# Side-chain swaps in an antibody against an Escherichia helix-turn-helix protein

Target sequence: LNLLSIHSESLIKKKLLLENTSFSKLLLDTRMAFAIKLLKQNRPLKQVSKSCGFSSISYFVCLFRQYYNCTPCEYVKHQLSSGK

Starting antibody Fv: VH: DVQLQESGPSLVKPSQTLSLTCSVTGDSITYGYGSWIRKFPGNRLEYMGYVDDDGDTYYNPSLKSRISITRDTSKNQYYLDLNSVTTEDTATYYCANIVDMYWGQGTLVTVSA VL: DIVLTQSPATLSVTPGNSVSLSCRASQSVGNVLHWYQQKSHESPRLLIKFASMLDSGIPSRFSGSGSGTDFTLSINSVETEDFGMYFCQQDESDLLTFGGGTKLEIK

Structure prediction before any mutation:
Amino acid sequence: LNLLSIHSESLIKKKLLLENTSFSKLLLDTRMAFAIKLLKQNRPLKQVSKSCGFSSISYFVCLFRQYYNCTPCEYVKHQLSSGK
Amino acid sequence: DVQLQESGPSLVKPSQTLSLTCSVTGDSITYGYGSWIRKFPGNRLEYMGYVDDDGDTYYNPSLKSRISITRDTSKNQYYLDLNSVTTEDTATYYCANIVDMYWGQGTLVTVSA
Amino acid sequence: DIVLTQSPATLSVTPGNSVSLSCRASQSVGNVLHWYQQKSHESPRLLIKFASMLDSGIPSRFSGSGSGTDFTLSINSVETEDFGMYFCQQDESDLLTFGGGTKLEIK
Repeated sequence: LNLLSIHSESLIKKKLLLENTSFSKLLLDTRMAFAIKLLKQNRPLKQVSKSCGFSSISYFVCLFRQYYNCTPCEYVKHQLSSGK
Repeated sequence: DVQLQESGPSLVKPSQTLSLTCSVTGDSITYGYGSWIRKFPGNRLEYMGYVDDDGDTYYNPSLKSRISITRDTSKNQYYLDLNSVTTEDTATYYCANIVDMYWGQGTLVTVSA
Repeated sequence: DIVLTQSPATLSVTPGNSVSLSCRASQSVGNVLHWYQQKSHESPRLLIKFASMLDSGIPSRFSGSGSGTDFTLSINSVETEDFGMYFCQQDESDLLTFGGGTKLEIK
């Protein structure tokens, strides 16, 4: 579903959100968990975003912040500090 | 609070290189995106390019032969070099973080003999 | 390049009235469209991000709508501090582009 064109994907996402379905929640949970895995591998933010199915890095960062209450950059910075 | 501050000459002669510095306080640039935008007389905004968290760059094709954007993470600074300027490069230059959507105050650079 | 066309170029309004500003993209940008206000001698101020998300500290009289190619910034009951330039900006592609702007001025 999320591999369709951006226009088609946007329409599908809007419809799923209006229906308040558990599929939308599961997809988001999966994407955010994968994002963490990739960030721990020190992958560049552009690659992390694309691998999680986002074409826009800024949109990915927005969703990541809503989900984790920190940006991907803040997450990586904190992880490096903690890993002394 | 994150702040971006542009600095550099306010007057540059034609054919010279325009060099600007963006000093960032309140956060490290190591994992950020740094970009430059300019505003011409007449209120037209032009995106110039960025350097990403991997150190890779993207430049507006209209500027590609003349532009260089670099960074120094130890000084927490971004840099803009624009070669071979003409009077048409007169603009207010802004540094910005396009991912976190912060803008500097801007600096007016005039290109004239 | 993704071209953003803003209309009208100039909008004259009496304070207290409401206005809508249009931004049309040459190809779909999904919801990755932002609105900025810029007053004379100031840096751009983010108003609306991702088509409809009000930025922190922005008055609720500002709102955004649209997706894909057609976007609208609305200002309910314009106040005197709202006069200035308004720009849309897309960041769907690596080459970020701005609209030509709408000047909001006192009638």

The site on this Escherichia helix-turn-helix domain-containing protein is mostly helical. It includes target residues Leu45 to Gln47, Ile57 to Tyr59, Val61, Cys62, Arg65, Gln66, Cys73, Val76, Lys77 and Leu80, with Pro44, Ser55 and Ser56 in loops.

All structures and outcomes here come from computation, not measurement. Numbering is sequential along each chain, with no antibody scheme applied. Each round modifies the baseline, the best design so far. The starting antibody has no reliably modelled binding position.

## Round 1: light-chain p.Leu96His

What does histidine do in CDR-L3?

Prediction: The variant outperforms the start in silico and becomes the baseline.

The antibody now settles onto the target, yet His96 makes no lasting contact with it. Any benefit may be indirect, perhaps through loop shape.

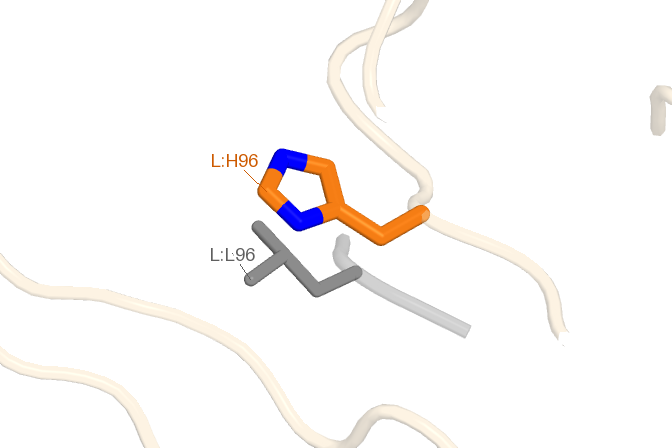
Light-chain p.Leu96His, with the old side chain gray and the new orange; target residues, blue in the close-ups, are too distant to appear here. These views use one predicted model apiece and draw its polar contacts as dashes; a bond that most other predictions lack is treated as absent in the text.

## Round 2: heavy-chain p.Tyr50Gly

What happens when CDR-H2 trades a ring for glycine?

Prediction: Binding is reduced.

Tyr50 has no persistent target contact, but with glycine the complex becomes uncertain. The ring may support neighboring loops, which flexible glycine could not do.

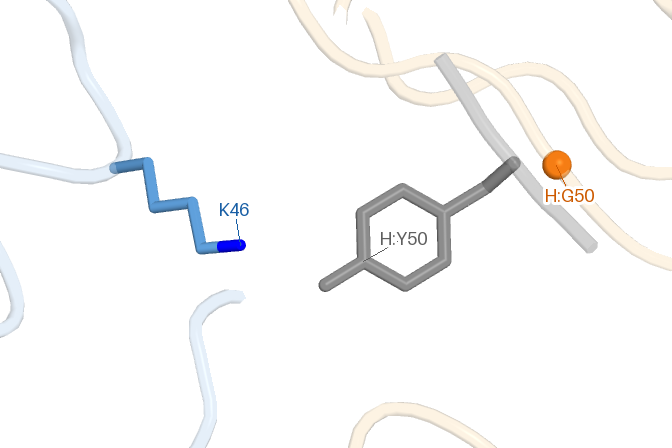
Heavy-chain p.Tyr50Gly with target Lys46.

## Round 3: heavy-chain p.Ser28Arg + light-chain p.Glu92Arg

How do arginines fare in CDR-H1 and CDR-L3?

Prediction: Together they are expected to hurt.

Heavy-chain Ser28 grazes target Lys77, and light-chain Glu92 hydrogen-bonds to target Ser55. The variant cannot be placed reliably. Charge repulsion near Lys77 or loss of the hydrogen bond could be responsible.

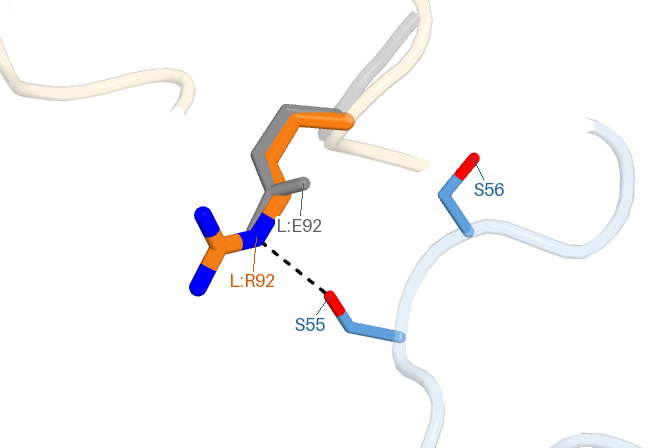
Light-chain p.Glu92Arg with target Ser55 and Ser56.

## Round 4: heavy-chain p.Tyr33Lys + light-chain p.Phe50Leu

What follows from replacing aromatics in CDR-H1 and CDR-L2?

Prediction: Predicted affinity decreases sharply.

Heavy-chain Tyr33 rests against target Lys46 and Ile57, while light-chain Phe50 covers target Ser58, Tyr59 and Cys62. No dependable arrangement survives. Lysine brings like charge toward Lys46 and leucine offers less surface, though their effects cannot be separated.

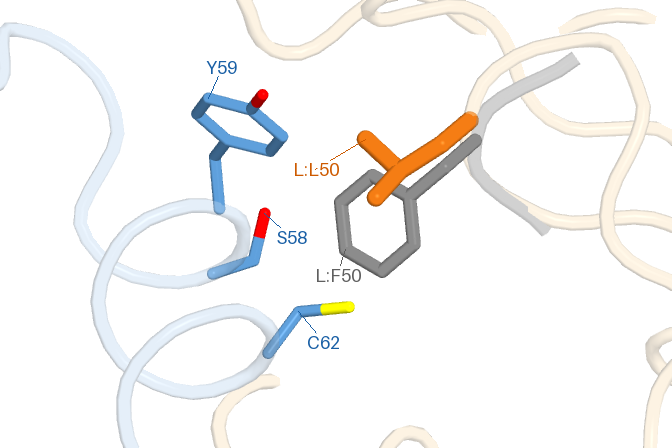
Light-chain p.Phe50Leu laid onto the earlier design's pose, with target Ser58, Tyr59 and Cys62.

## Round 5: heavy-chain p.Asp27Glu

Does the length of this CDR-H1 acid matter?

Prediction: Binding is essentially unchanged, and Asp27 stays.

Asp27 forms a salt bridge with target Lys77, whereas Glu27 finds no stable partner. Heavy-chain Val99 also loses contact with target Ile57. The even result suggests this salt bridge contributes little.

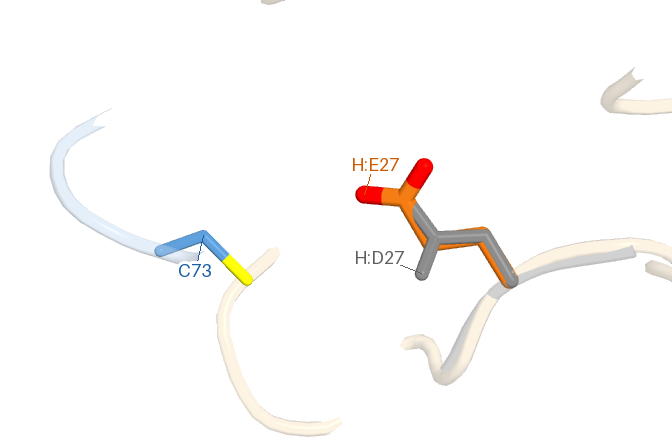
Heavy-chain p.Asp27Glu, with the old binder laid onto the new pose and target Cys73 drawn.

## Round 6: heavy-chain p.Tyr33Trp + p.Val99Gln

How does the site respond to larger residues in CDR-H1 and CDR-H3?

Prediction: This variant is expected to be a stronger binder, and both swaps carry forward.

Trp33 keeps tyrosine's contacts with target Lys46 and Ile57, and Gln99 keeps valine's with target Ile57 and Val61. Heavy-chain Asp54 gains a salt bridge to Lys46. The broader ring or longer side chain may fill the space better, but neither can be credited alone.

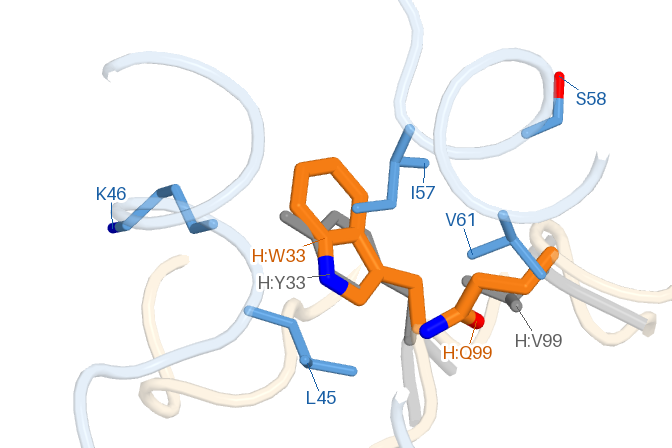
Heavy-chain p.Tyr33Trp + p.Val99Gln with target Leu45, Lys46, Ile57, Ser58 and Val61.

## Round 7: light-chain p.Phe50Met

How does methionine compare with phenylalanine in CDR-L2?

Prediction: It underperforms in silico.

Met50 reaches the same target residues, Ser58, Tyr59 and Cys62. Elsewhere, target Lys46 loses its packing with heavy-chain Asp52 and its salt bridge with heavy-chain Asp54. A rigid, flat ring may seat the antibody better than a flexible chain.

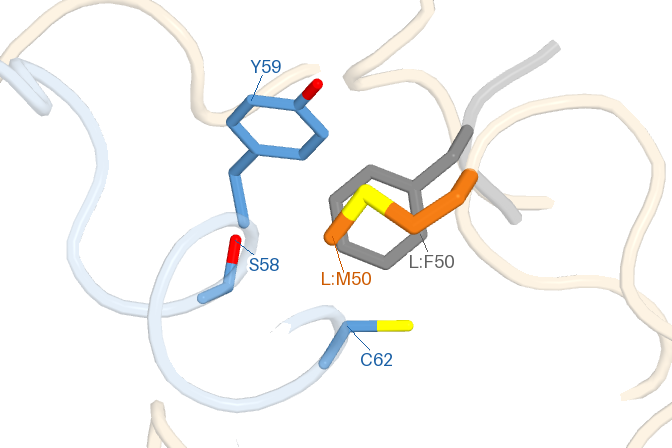
Light-chain p.Phe50Met with target Ser58, Tyr59 and Cys62.

## Round 8: heavy-chain p.Trp33Tyr + light-chain p.Asp91Ser

What comes of restoring tyrosine while putting serine in CDR-L3?

Prediction: Binding is greatly reduced.

In the baseline, heavy-chain Trp33 lies against target Lys46 and Ile57. Light-chain Asp91 hydrogen-bonds to target Ser58 and has a backbone hydrogen bond with target Ser56. The variant's placement is unresolved. Tyr33 was compatible with a defined complex earlier, which casts suspicion on Ser91 without isolating it.

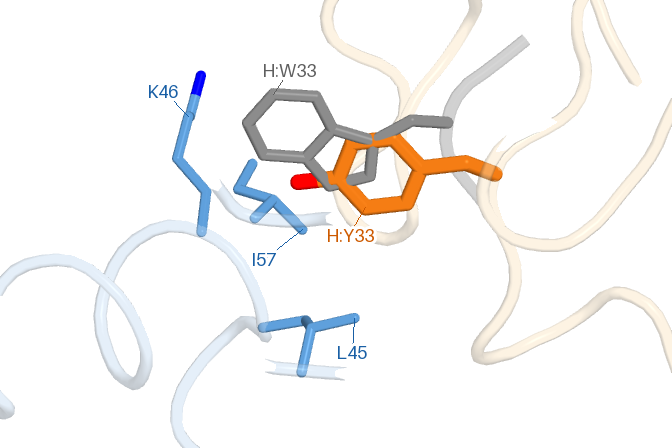
Heavy-chain p.Trp33Tyr with target Leu45, Lys46 and Ile57.

## Round 9: light-chain p.Asp91Glu

What does an extra methylene do here?

Prediction: Predicted affinity decreases.

Glu91 retains the hydrogen bond to target Ser58 but loses the backbone bond with target Ser56. With charge conserved, aspartate's shorter reach seems to matter.

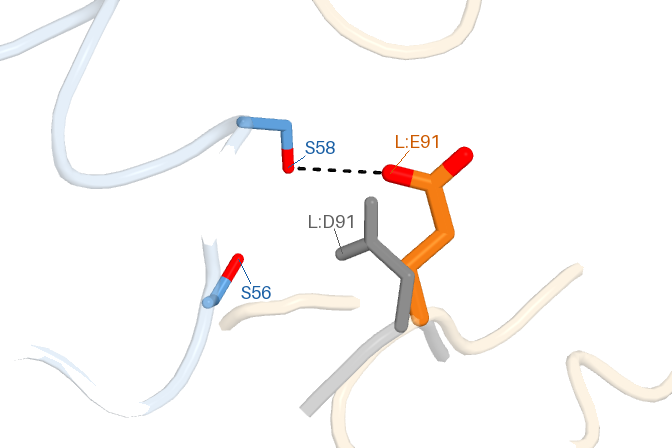
Light-chain p.Asp91Glu with target Ser56 and Ser58.

## Round 10: heavy-chain p.Asp54Gln

How does a neutral amide fare in CDR-H2?

Prediction: The swap is expected to hurt.

Asp54 touches target Pro44 and Lys46, forming a salt bridge with the lysine; Gln54 keeps only Pro44. Heavy-chain Asp52 loses its packing and salt bridge with Lys46, and heavy-chain Asp53 leaves Pro44. Lys46 gains a hydrogen bond from heavy-chain Tyr50 and a salt bridge from light-chain Asp94, but these apparently cannot offset the loosened loop.

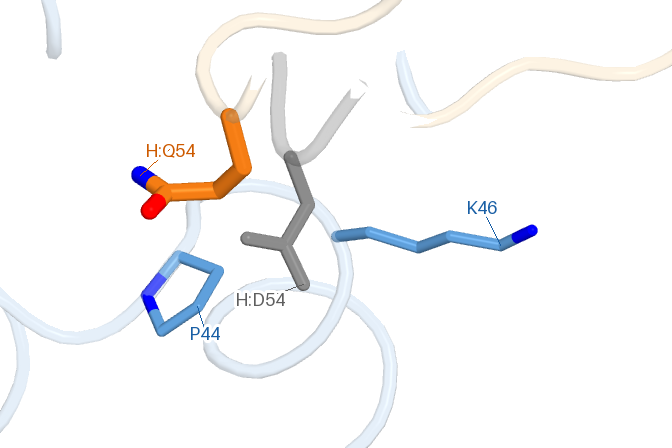
Heavy-chain p.Asp54Gln with target Pro44 and Lys46.

## Round 11: light-chain p.Asp91Gly

What if this position has no side chain?

Prediction: The variant is expected to be a much weaker binder.

Glycine cannot reproduce aspartate's side-chain bond to target Ser58, and its flexibility may disturb the backbone bond with target Ser56. No trustworthy complex emerges, suggesting Asp91 is an anchor.

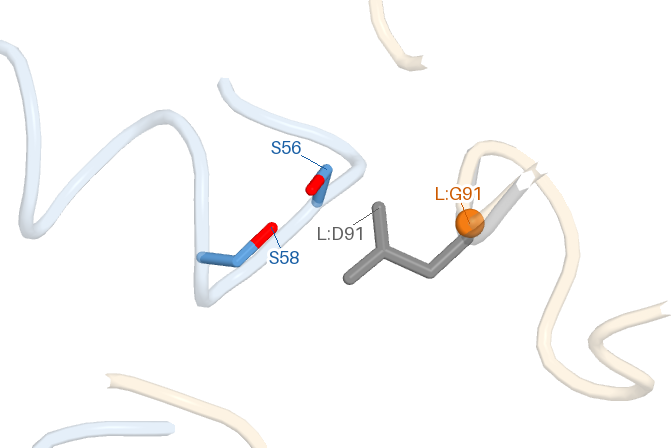
Light-chain p.Asp91Gly laid onto the earlier design's pose, with target Ser56 and Ser58.

## Round 12: light-chain p.His34Asp + p.Asp91Gly

What happens when the acid moves from CDR-L3 to CDR-L1?

Prediction: The pair underperforms badly in silico.

His34 only brushes target Ser58, while Asp91 bonds with Ser56 and Ser58. The antibody again lacks a settled position. Gly91 alone already does this, so Asp34 offers no evident rescue, and its own effect is unknown.

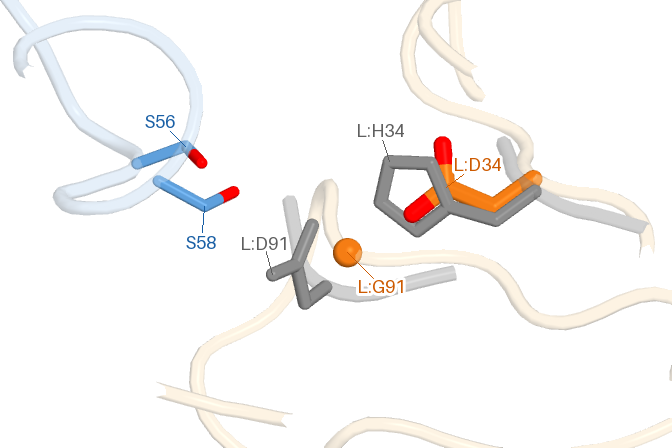
Light-chain p.His34Asp + p.Asp91Gly laid onto the earlier design's pose, with target Ser56 and Ser58.

## Round 13: heavy-chain p.Ile98Val

Does one methyl group matter in CDR-H3?

Prediction: Binding is improved, and Val98 joins the baseline.

Both residues only skim target Ile57 and Ser58, and heavy-chain Asp54 loses its salt bridge to target Lys46. These contacts do not explain the gain, though it suggests that bridge is dispensable.

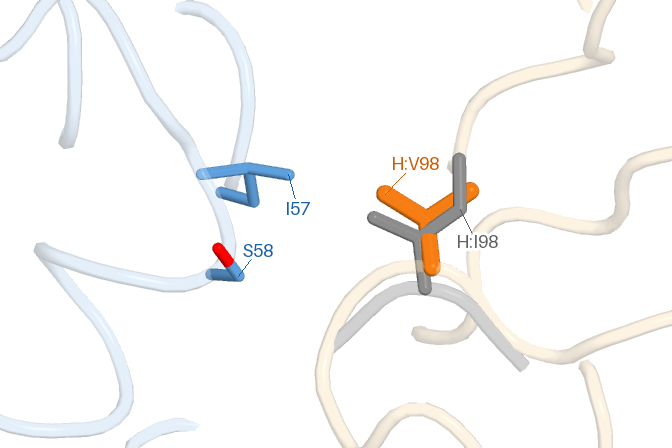
Heavy-chain p.Ile98Val with target Ile57 and Ser58.

## Round 14: heavy-chain p.Tyr31Leu

How does leucine compare with tyrosine in CDR-H1?

Prediction: It performs about equally in silico, so Tyr31 remains.

Tyr31 sits against target Cys73 and Val76. Leu31 keeps these and adds target Leu45. This nonpolar patch appears to accept either shape.

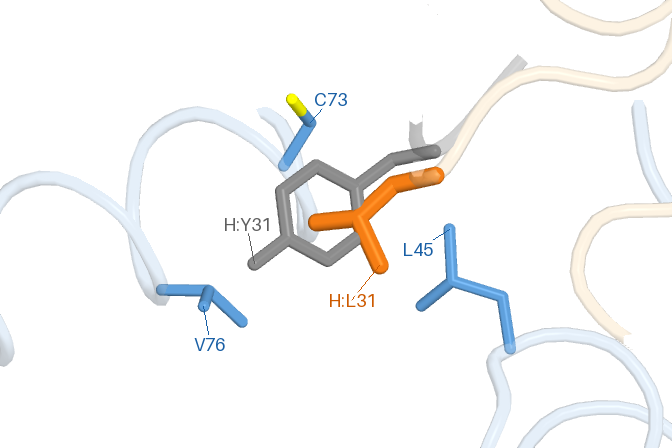
Heavy-chain p.Tyr31Leu with target Leu45, Cys73 and Val76.

## Round 15: heavy-chain p.Asp52Ala

What does removing this CDR-H2 charge do?

Prediction: Predicted affinity increases, and Ala52 is kept.

Ala52 still touches target Lys46 but gives up aspartate's salt bridge. Heavy-chain Asp54 gains packing against Lys46, while light-chain Val32 loses contact with target Ser56. With aspartates at heavy-chain 53, 54 and 56, alanine may relieve crowded negative charge or reduce the cost of shedding water.

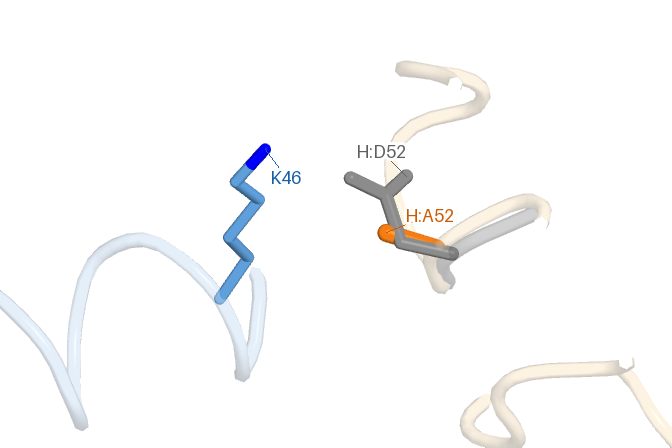
Heavy-chain p.Asp52Ala with target Lys46.

## The resulting design

The best design carries light-chain p.Leu96His and heavy-chain p.Tyr33Trp + p.Asp52Ala + p.Ile98Val + p.Val99Gln. It far outperforms the start in silico, although its modelled interface is only moderately certain.

Final sequence: VH: DVQLQESGPSLVKPSQTLSLTCSVTGDSITYGWGSWIRKFPGNRLEYMGYVADDGDTYYNPSLKSRISITRDTSKNQYYLDLNSVTTEDTATYYCANVQDMYWGQGTLVTVSA VL: DIVLTQSPATLSVTPGNSVSLSCRASQSVGNVLHWYQQKSHESPRLLIKFASMLDSGIPSRFSGSGSGTDFTLSINSVETEDFGMYFCQQDESDLHTFGGGTKLEIK

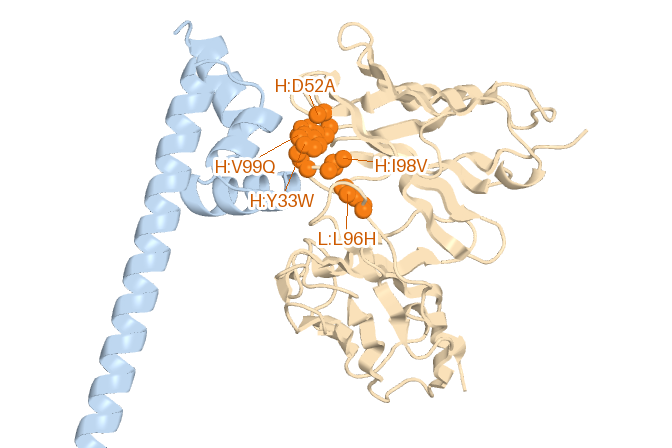
The final complex, with the target pale blue, the binder pale orange and side chains that differ from the start as orange spheres.

## What this target wants

On the light chain, the predictions favor a short acid at 91, bonding with target Ser56 and Ser58, and an aromatic at 50 over target Ser58, Tyr59 and Cys62. Light-chain Val32, Met53 and Glu92 add contacts with target Tyr59, Cys62 and Ser55, respectively. Histidine is preferred to leucine at light-chain 96, for unclear reasons.

On the heavy chain, they favor Trp33 paired with Gln99, with Val98 alongside, together covering target Lys46, Ile57 and Val61. Around Lys46, they favor small, neutral Ala52 among acids: Asp53 hydrogen-bonds to the backbone of target Leu45 and Lys46, Asp54 lies against target Pro44 and Lys46, and Asp56 supplies the salt bridge. Heavy-chain 31 accepts tyrosine or leucine against target Cys73 and Val76.

The predictions argue against lengthening or removing the light-chain Asp91 side chain, replacing light-chain Phe50 with methionine, or putting glycine at heavy-chain 50 or glutamine at heavy-chain 54. Added positive charge also looks unpromising near this basic site, though it appears only in combined swaps. Light-chain Lys49 remains close to target Arg65, a possible repulsion left untested.